Client: The target is a transposase IS200-like domain-containing protein from Desulfobacterales: MKYERALALQKLGRDPEGIHVQLKYHLAWNVRHRMSVFNPINDFISFAHDAFLLCSEKVNGFVELLYLAPDHVHLYIESDGELSVEEIIRRVKRFSNNAILEKYSFLREKLVKDTEIWDEAYFVETVG

The starting minibinder is: QIYFQITVNRPRFPGIISENVREMAEYAEEEGAVLVDEDGNEITPEEAEEILKKGRASIPVVPR

Co-folded model of the target and the binder:
């Protein structure tokens, strides 16, 4: 870490624009009501992983590590600083929710009307 | 059939890899499930960490 910072500062002196952003977050949130969404759905986890990895395009970020647990998500993502962490989380949750429910529409029967798969609360910390 | 999965694209966080693999292994034990490599062979949590530390890798948990 200290050596990477020193190298980044050296590059900053050579970059005519002088703008360098390195933001890394650990994000986590629960499935609503801690409901487990796996097992009766053959390819759900594989599909959900793909959907979350595609979310990097929606927030112009890079997914370092993704862990889909039975009732929660851990997402470690690098950001360019253009979006707030709140906006990153909102976009990731919305995109993944919509993709999953479009493919596995039977899950709508398990949800309270007008709710999403994901709980509204979230956890965030910087990594680094 | 996959119960849960961890994916690492760039292994810059070895302590975080260990932490998430430990949690995943605990869930696997509770479900009577196992961690597997890309060939479907059962692996230990330690083997899963070594695979994930190479990056661009995924470790799923599947039923026995």
């Amino acid at each position: 870490m200290k050596y990477e910072r020193a190298l980044a500062l050296q590059k900053l002196g050579r970059d005519p624009e002088g703008i360098h952003v390195q933001l890394k977050y650990h994000l986590a949130w629960n499935v609503r009501h801690r409901m487990s969404v796996f097992n009766p759905i053959n390819d759900f986890i594989s599909f959900a992983h793909d959907a979350f990895l595609l979310c990097s395009e929606k927030v112009n970020g890079f997914v370092e590590l993704l862990y889909l647990a039975p009732d929660h998500v851990h997402l470690y993502i690098e950001s360019d600083g253009e979006l707030s962490v709140e906006e990153i989380i909102r976009r990731v949750k919305r995109f993944s929710n919509n993709a999953i429910l479009e493919k596995y529409s039977f899950l709508r029967e398990k949800l309270v009307k007008d709710t999403e798969i994901w709980d509204e609360a979230y956890f965030v910390e910087t990594v680094g | 059939q996959i119960y849960f999965q961890i994916t690492v694209n760039r292994p810059r966080f070895p302590g975080i890899i260990s932490e998430n693999v430990r949690e995943m292994a605990e869930y696997a034990e509770e479900e009577g499930a196992v961690l597997v490599d890309e060939d479907g062979n059962e692996i230990t949590p330690e083997e899963a960490e070594e695979i994930l530390k190479k990056g661009r890798a995924s470790i799923p948990v599947v039923p026995r």

Consultant: All structures and binding changes discussed here are computational predictions, not experimental observations.

Client: What does I2A do to the binder?

Consultant: Predicted binding is unchanged. Alanine still touches target I45, so this loop position seems not to need a large side chain. The starting design remains the template, the best so far, on which each change is made.

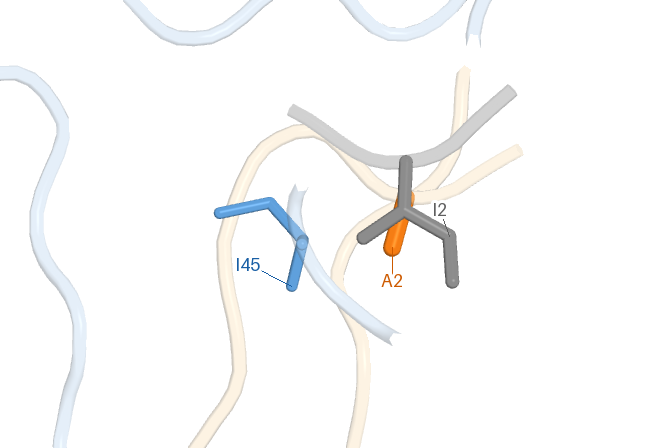
I2A near target I45, with the old side chain gray, the new one orange and target residues blue in the close-ups. Here and below, any dashes link polar atoms that lie close in one sampled model; some don't hold up in repeat predictions, and the text doesn't count them.

Client: And I6V, in the binder's first strand?

Consultant: It is predicted to be neutral. Valine keeps isoleucine's nonpolar contacts with target L65 and Y67, though the binder's helix loses some of its own.

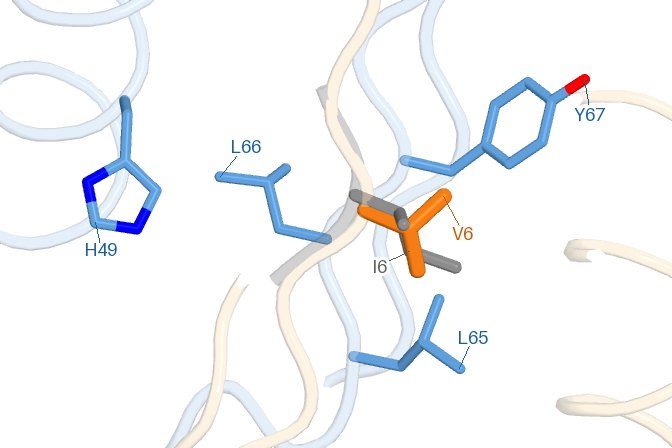
I6V with target H49, L65, L66 and Y67.

Client: How does Y27V fare?

Consultant: It scores below the template. The binder's helical tyrosine rests against target P70 and H72, which valine may be too short to reach. No reliable pose emerges to confirm that.

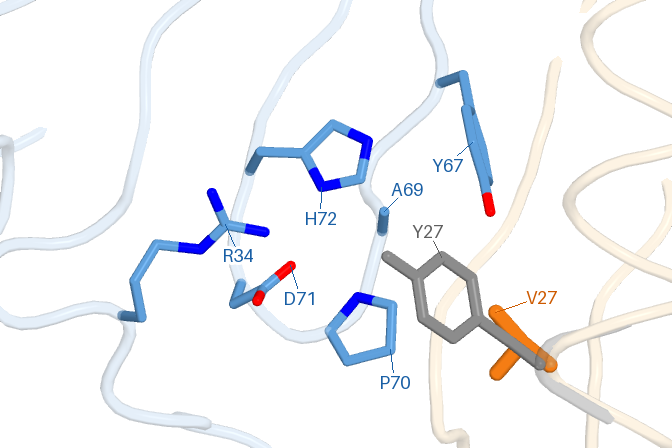
Y27V, overlaid on the template's pose, near target Y67, P70 and H72.

Client: What about E23T, in the same helix?

Consultant: It is predicted to diminish binding. Glutamate lies against target Y67 and hydrogen-bonds to H72. The shorter threonine might lose both, but this mutant's placement is uncertain.

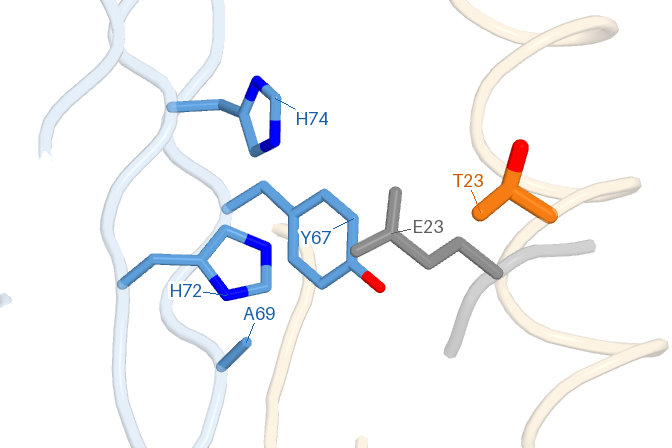
E23T with target Y67, A69, H72 and H74.

Client: And S18K?

Consultant: Predicted binding is unchanged. Neither side chain makes steady contact with the target from this helix position, so the added charge has no evident partner.

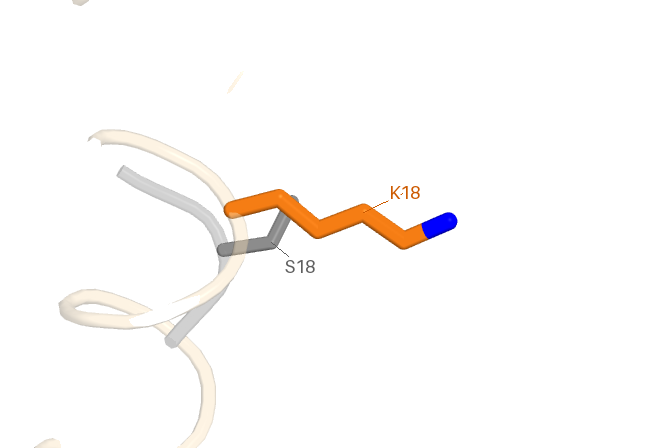
S18K, with no target residue close enough to draw.

Client: What happens with R56P?

Consultant: It is predicted to boost binding and becomes the template. Neither residue steadily touches the target, and binder Q1 loses a hydrogen bond to target N39, so contacts do not explain the gain. Proline might stiffen this binder loop.

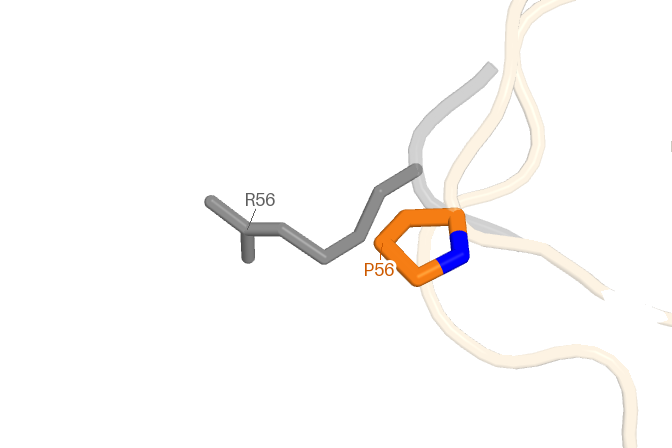
R56P, with no target residue within drawing range.

Client: How about F4Y, in the first strand?

Consultant: This mutant scores about level with the template. Phenylalanine touches target A69 and P70. Tyrosine keeps only P70, and its hydroxyl finds no hydrogen-bond partner on the target.

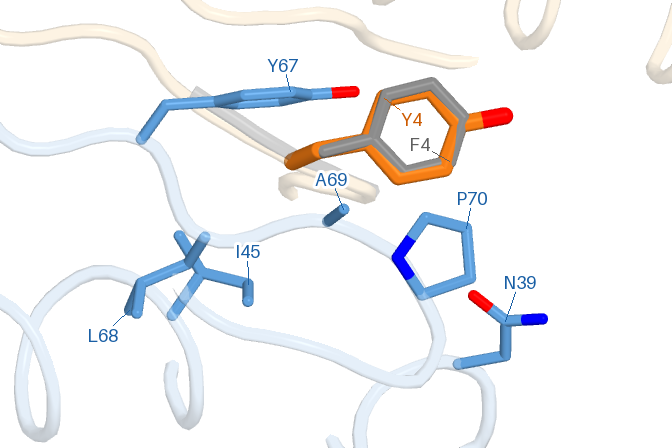
F4Y with target residues including A69 and P70.

Client: And M24L, in the helix?

Consultant: Predicted binding is reduced. Leucine touches target Y67 as methionine does, but binder R10 loses a salt bridge to target E64, and binder Q5 loses packing with target H49. Perhaps the branched side chain fits less well and disturbs the interface farther away.

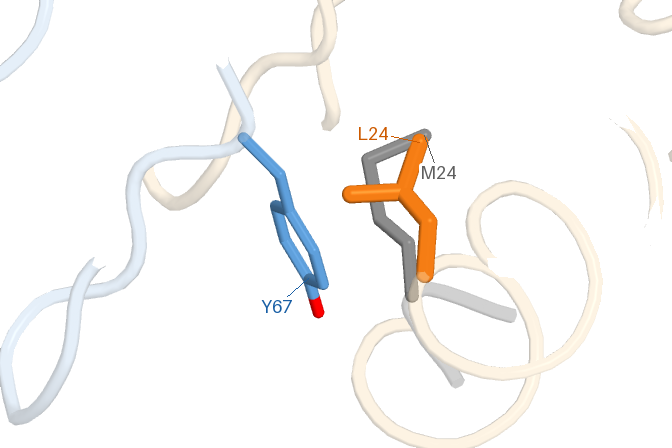
M24L beside target Y67.

Client: What does I6N do?

Consultant: It is predicted to be strongly deleterious, and no dependable pose is found. Isoleucine sits against target L65 and Y67, where burying a polar amide would probably be costly.

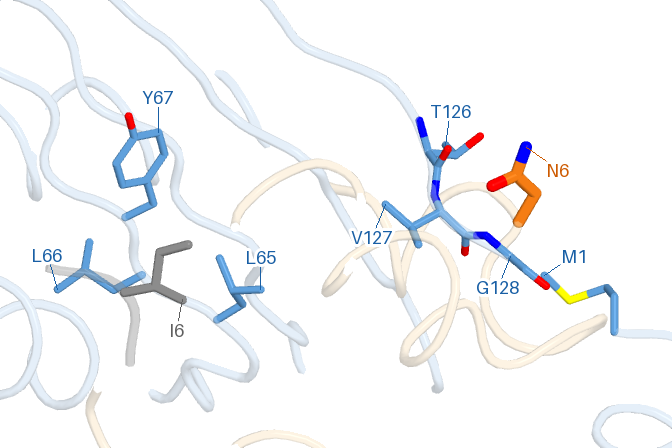
I6N, overlaid on the template's pose, near target L65, L66 and Y67.

Client: And its neighbor, Q5I?

Consultant: Predicted binding is improved, so the change joins R56P in the template. Isoleucine retains the backbone pairing with target L68 and the contact with H49, giving up a hydrogen bond to H49 but reaching I45. A nonpolar side chain plausibly suits this face of the target's helix.

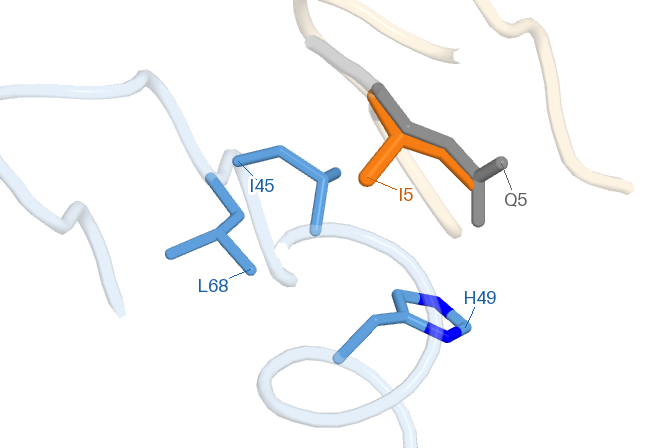
Q5I with target I45, H49 and L68.

Client: What about M24W?

Consultant: It scores far below the template. The mutant has no trustworthy pose, but the rigid indole may be too bulky for methionine's place beside target Y67.

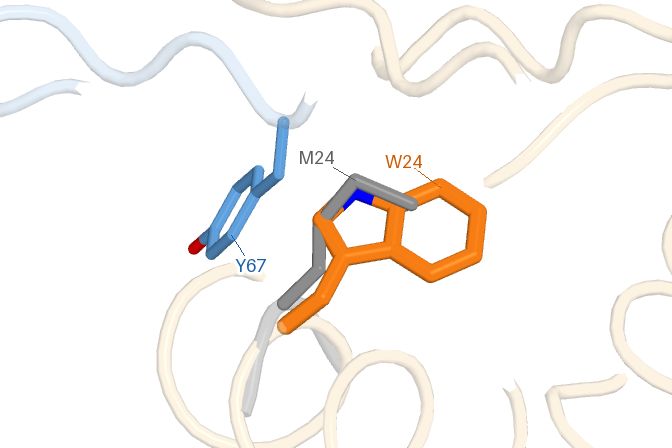
M24W, overlaid on the template's pose, beside target Y67.

Client: How does I16G fare in the helix?

Consultant: It is predicted to diminish binding sharply. Isoleucine nestles against target Y76 and V127, whereas glycine only grazes L65 and Y76. The binder shifts, losing contacts with target I45, H49 and, through R10, F62. Glycine probably leaves a hollow and may also loosen the helix.

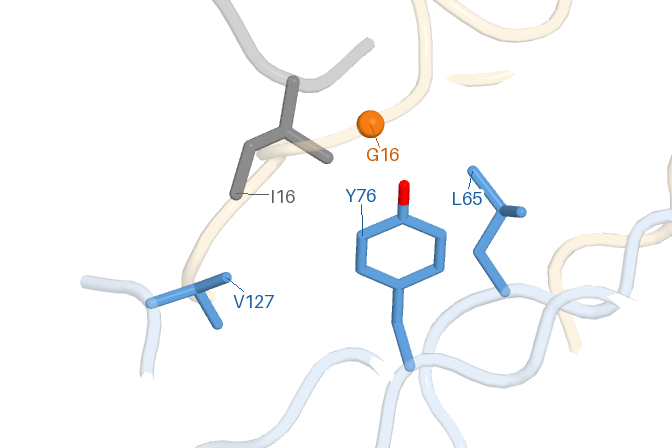
I16G with target L65, Y76 and V127.

Client: And I6L?

Consultant: The predicted effect is neutral. Leucine preserves the contacts with target L65 and Y67. Alongside valine and asparagine, this suggests that nonpolar character matters more here than exact shape.

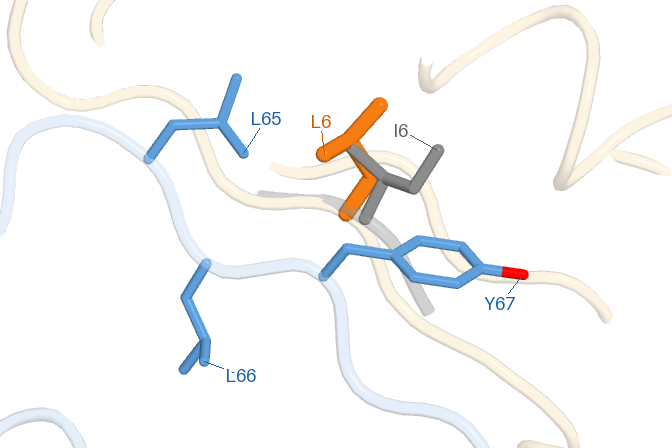
I6L with target L65, L66 and Y67.

Client: What happens with M24I?

Consultant: Predicted binding is greatly reduced. Isoleucine still meets target Y67, but the pose moves and binder F4 leaves target A69 and P70 for I45. Since leucine and tryptophan also score below methionine, the site seems to prefer a slender, flexible chain.

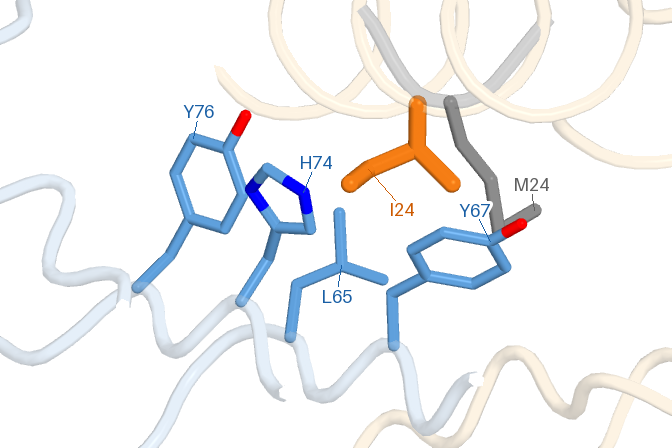
M24I near target L65, Y67, H74 and Y76, with the template laid onto the new pose.

Client: And N9D, in the loop after the strand?

Consultant: It is predicted to be highly deleterious. Asparagine touches target F62 and hydrogen-bonds to the backbone of V63. Aspartate loses both, keeping only the backbone pairing with target E64, and binder R10's salt bridge to E64 goes too. A carboxylate cannot donate a hydrogen bond as the amide can, and may be repelled by E64.

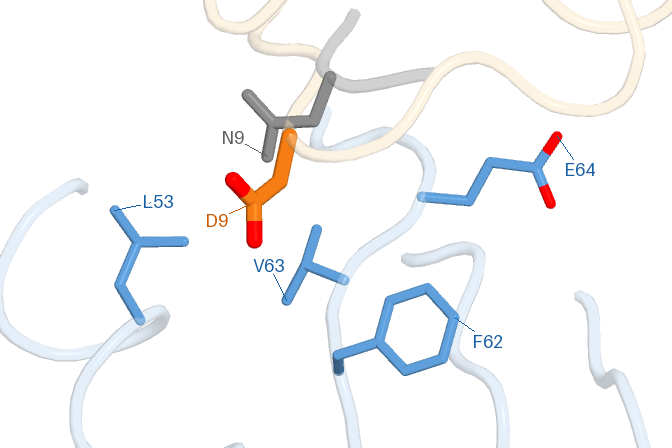
N9D with target L53, F62, V63 and E64.

Client: What does N20Y do in the helix?

Consultant: It scores far above the template and is carried forward. Asparagine touches target Y67 and hydrogen-bonds to Y76. Tyrosine keeps those interactions, adds packing against L65, H74 and Y76, and hydrogen-bonds to H74. Its ring appears to fill space on the target's sheet while its hydroxyl satisfies polar neighbors.

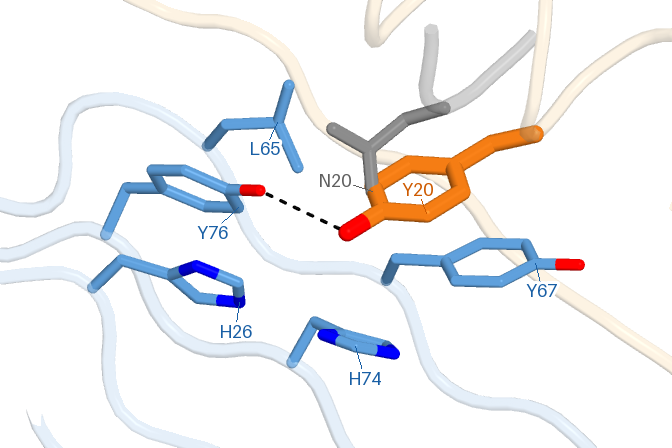
N20Y with target H26, L65, Y67, H74 and Y76.

Client: How does E23T fare on this template?

Consultant: Here predicted binding is unchanged, although threonine only brushes target Y67, which glutamate both contacts and hydrogen-bonds. Binder Y20 may now secure the helix enough to make E23 dispensable, but R56P and Q5I have also arrived since the earlier E23T mutant.

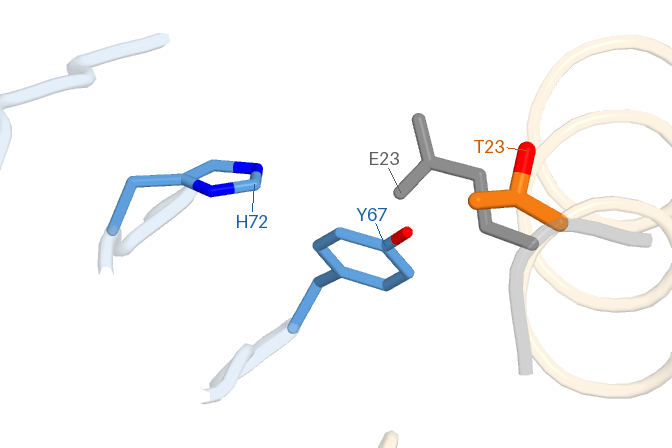
E23T with target Y67 and H72.

Client: And F4I?

Consultant: It is predicted to be neutral. Isoleucine meets target Y67, A69 and P70 just as phenylalanine does, so an aromatic ring seems unnecessary.

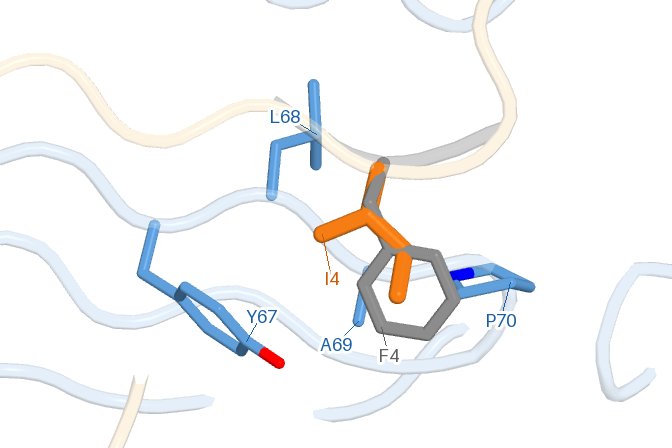
F4I with target Y67, L68, A69 and P70.

Client: What about I5M?

Consultant: It scores about the same as the template, which keeps isoleucine. Both nonpolar residues touch target H49 and maintain the backbone pairing with L68.

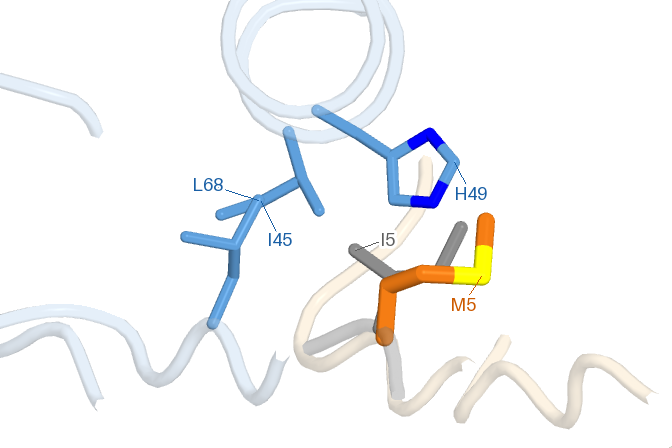
I5M with target I45, H49 and L68.

Client: Which design is best overall?

Consultant: The one carrying Q5I, N20Y and R56P, which is predicted to bind far better than the start and has a confidently modelled interface: QIYFIITVNRPRFPGIISEYVREMAEYAEEEGAVLVDEDGNEITPEEAEEILKKGPASIPVVPR

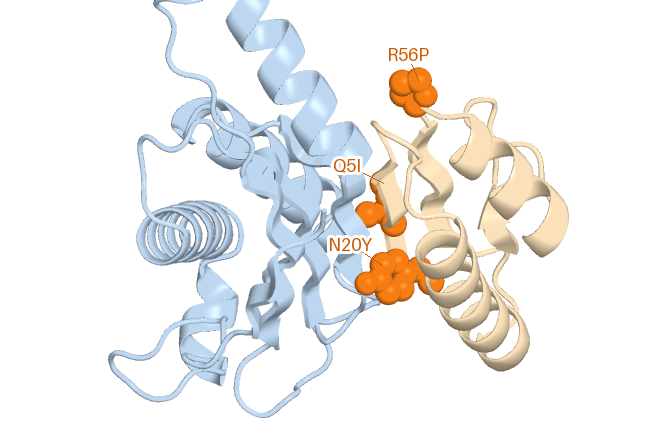
The final complex, with the target pale blue, the binder pale orange and the changed side chains as orange spheres.

Client: What does this target want from a binder?

Consultant: The predictions favor backbone pairing from binder positions 5, 7 and 9 to target L68, L66 and E64, with a helix lying over the neighboring sheet. Along the binder's strand, they favor isoleucine or methionine at 5, an aliphatic residue at 6, and asparagine over aspartate at 9. Position 4 accepts phenylalanine, tyrosine or isoleucine.

In the binder's helix, they favor tyrosine at 20, reaching target L65, Y67, H74 and Y76, along with isoleucine at 16 and methionine at 24. Tyrosine is preferred to valine at 27, at least in the starting design, while the need for glutamate at 23 depends on the template. Away from the interface, proline at 56 is predicted to help.

The models argue for avoiding a polar amide at 6, negative charge at 9, glycine at 16, and branched or bulky replacements at 24.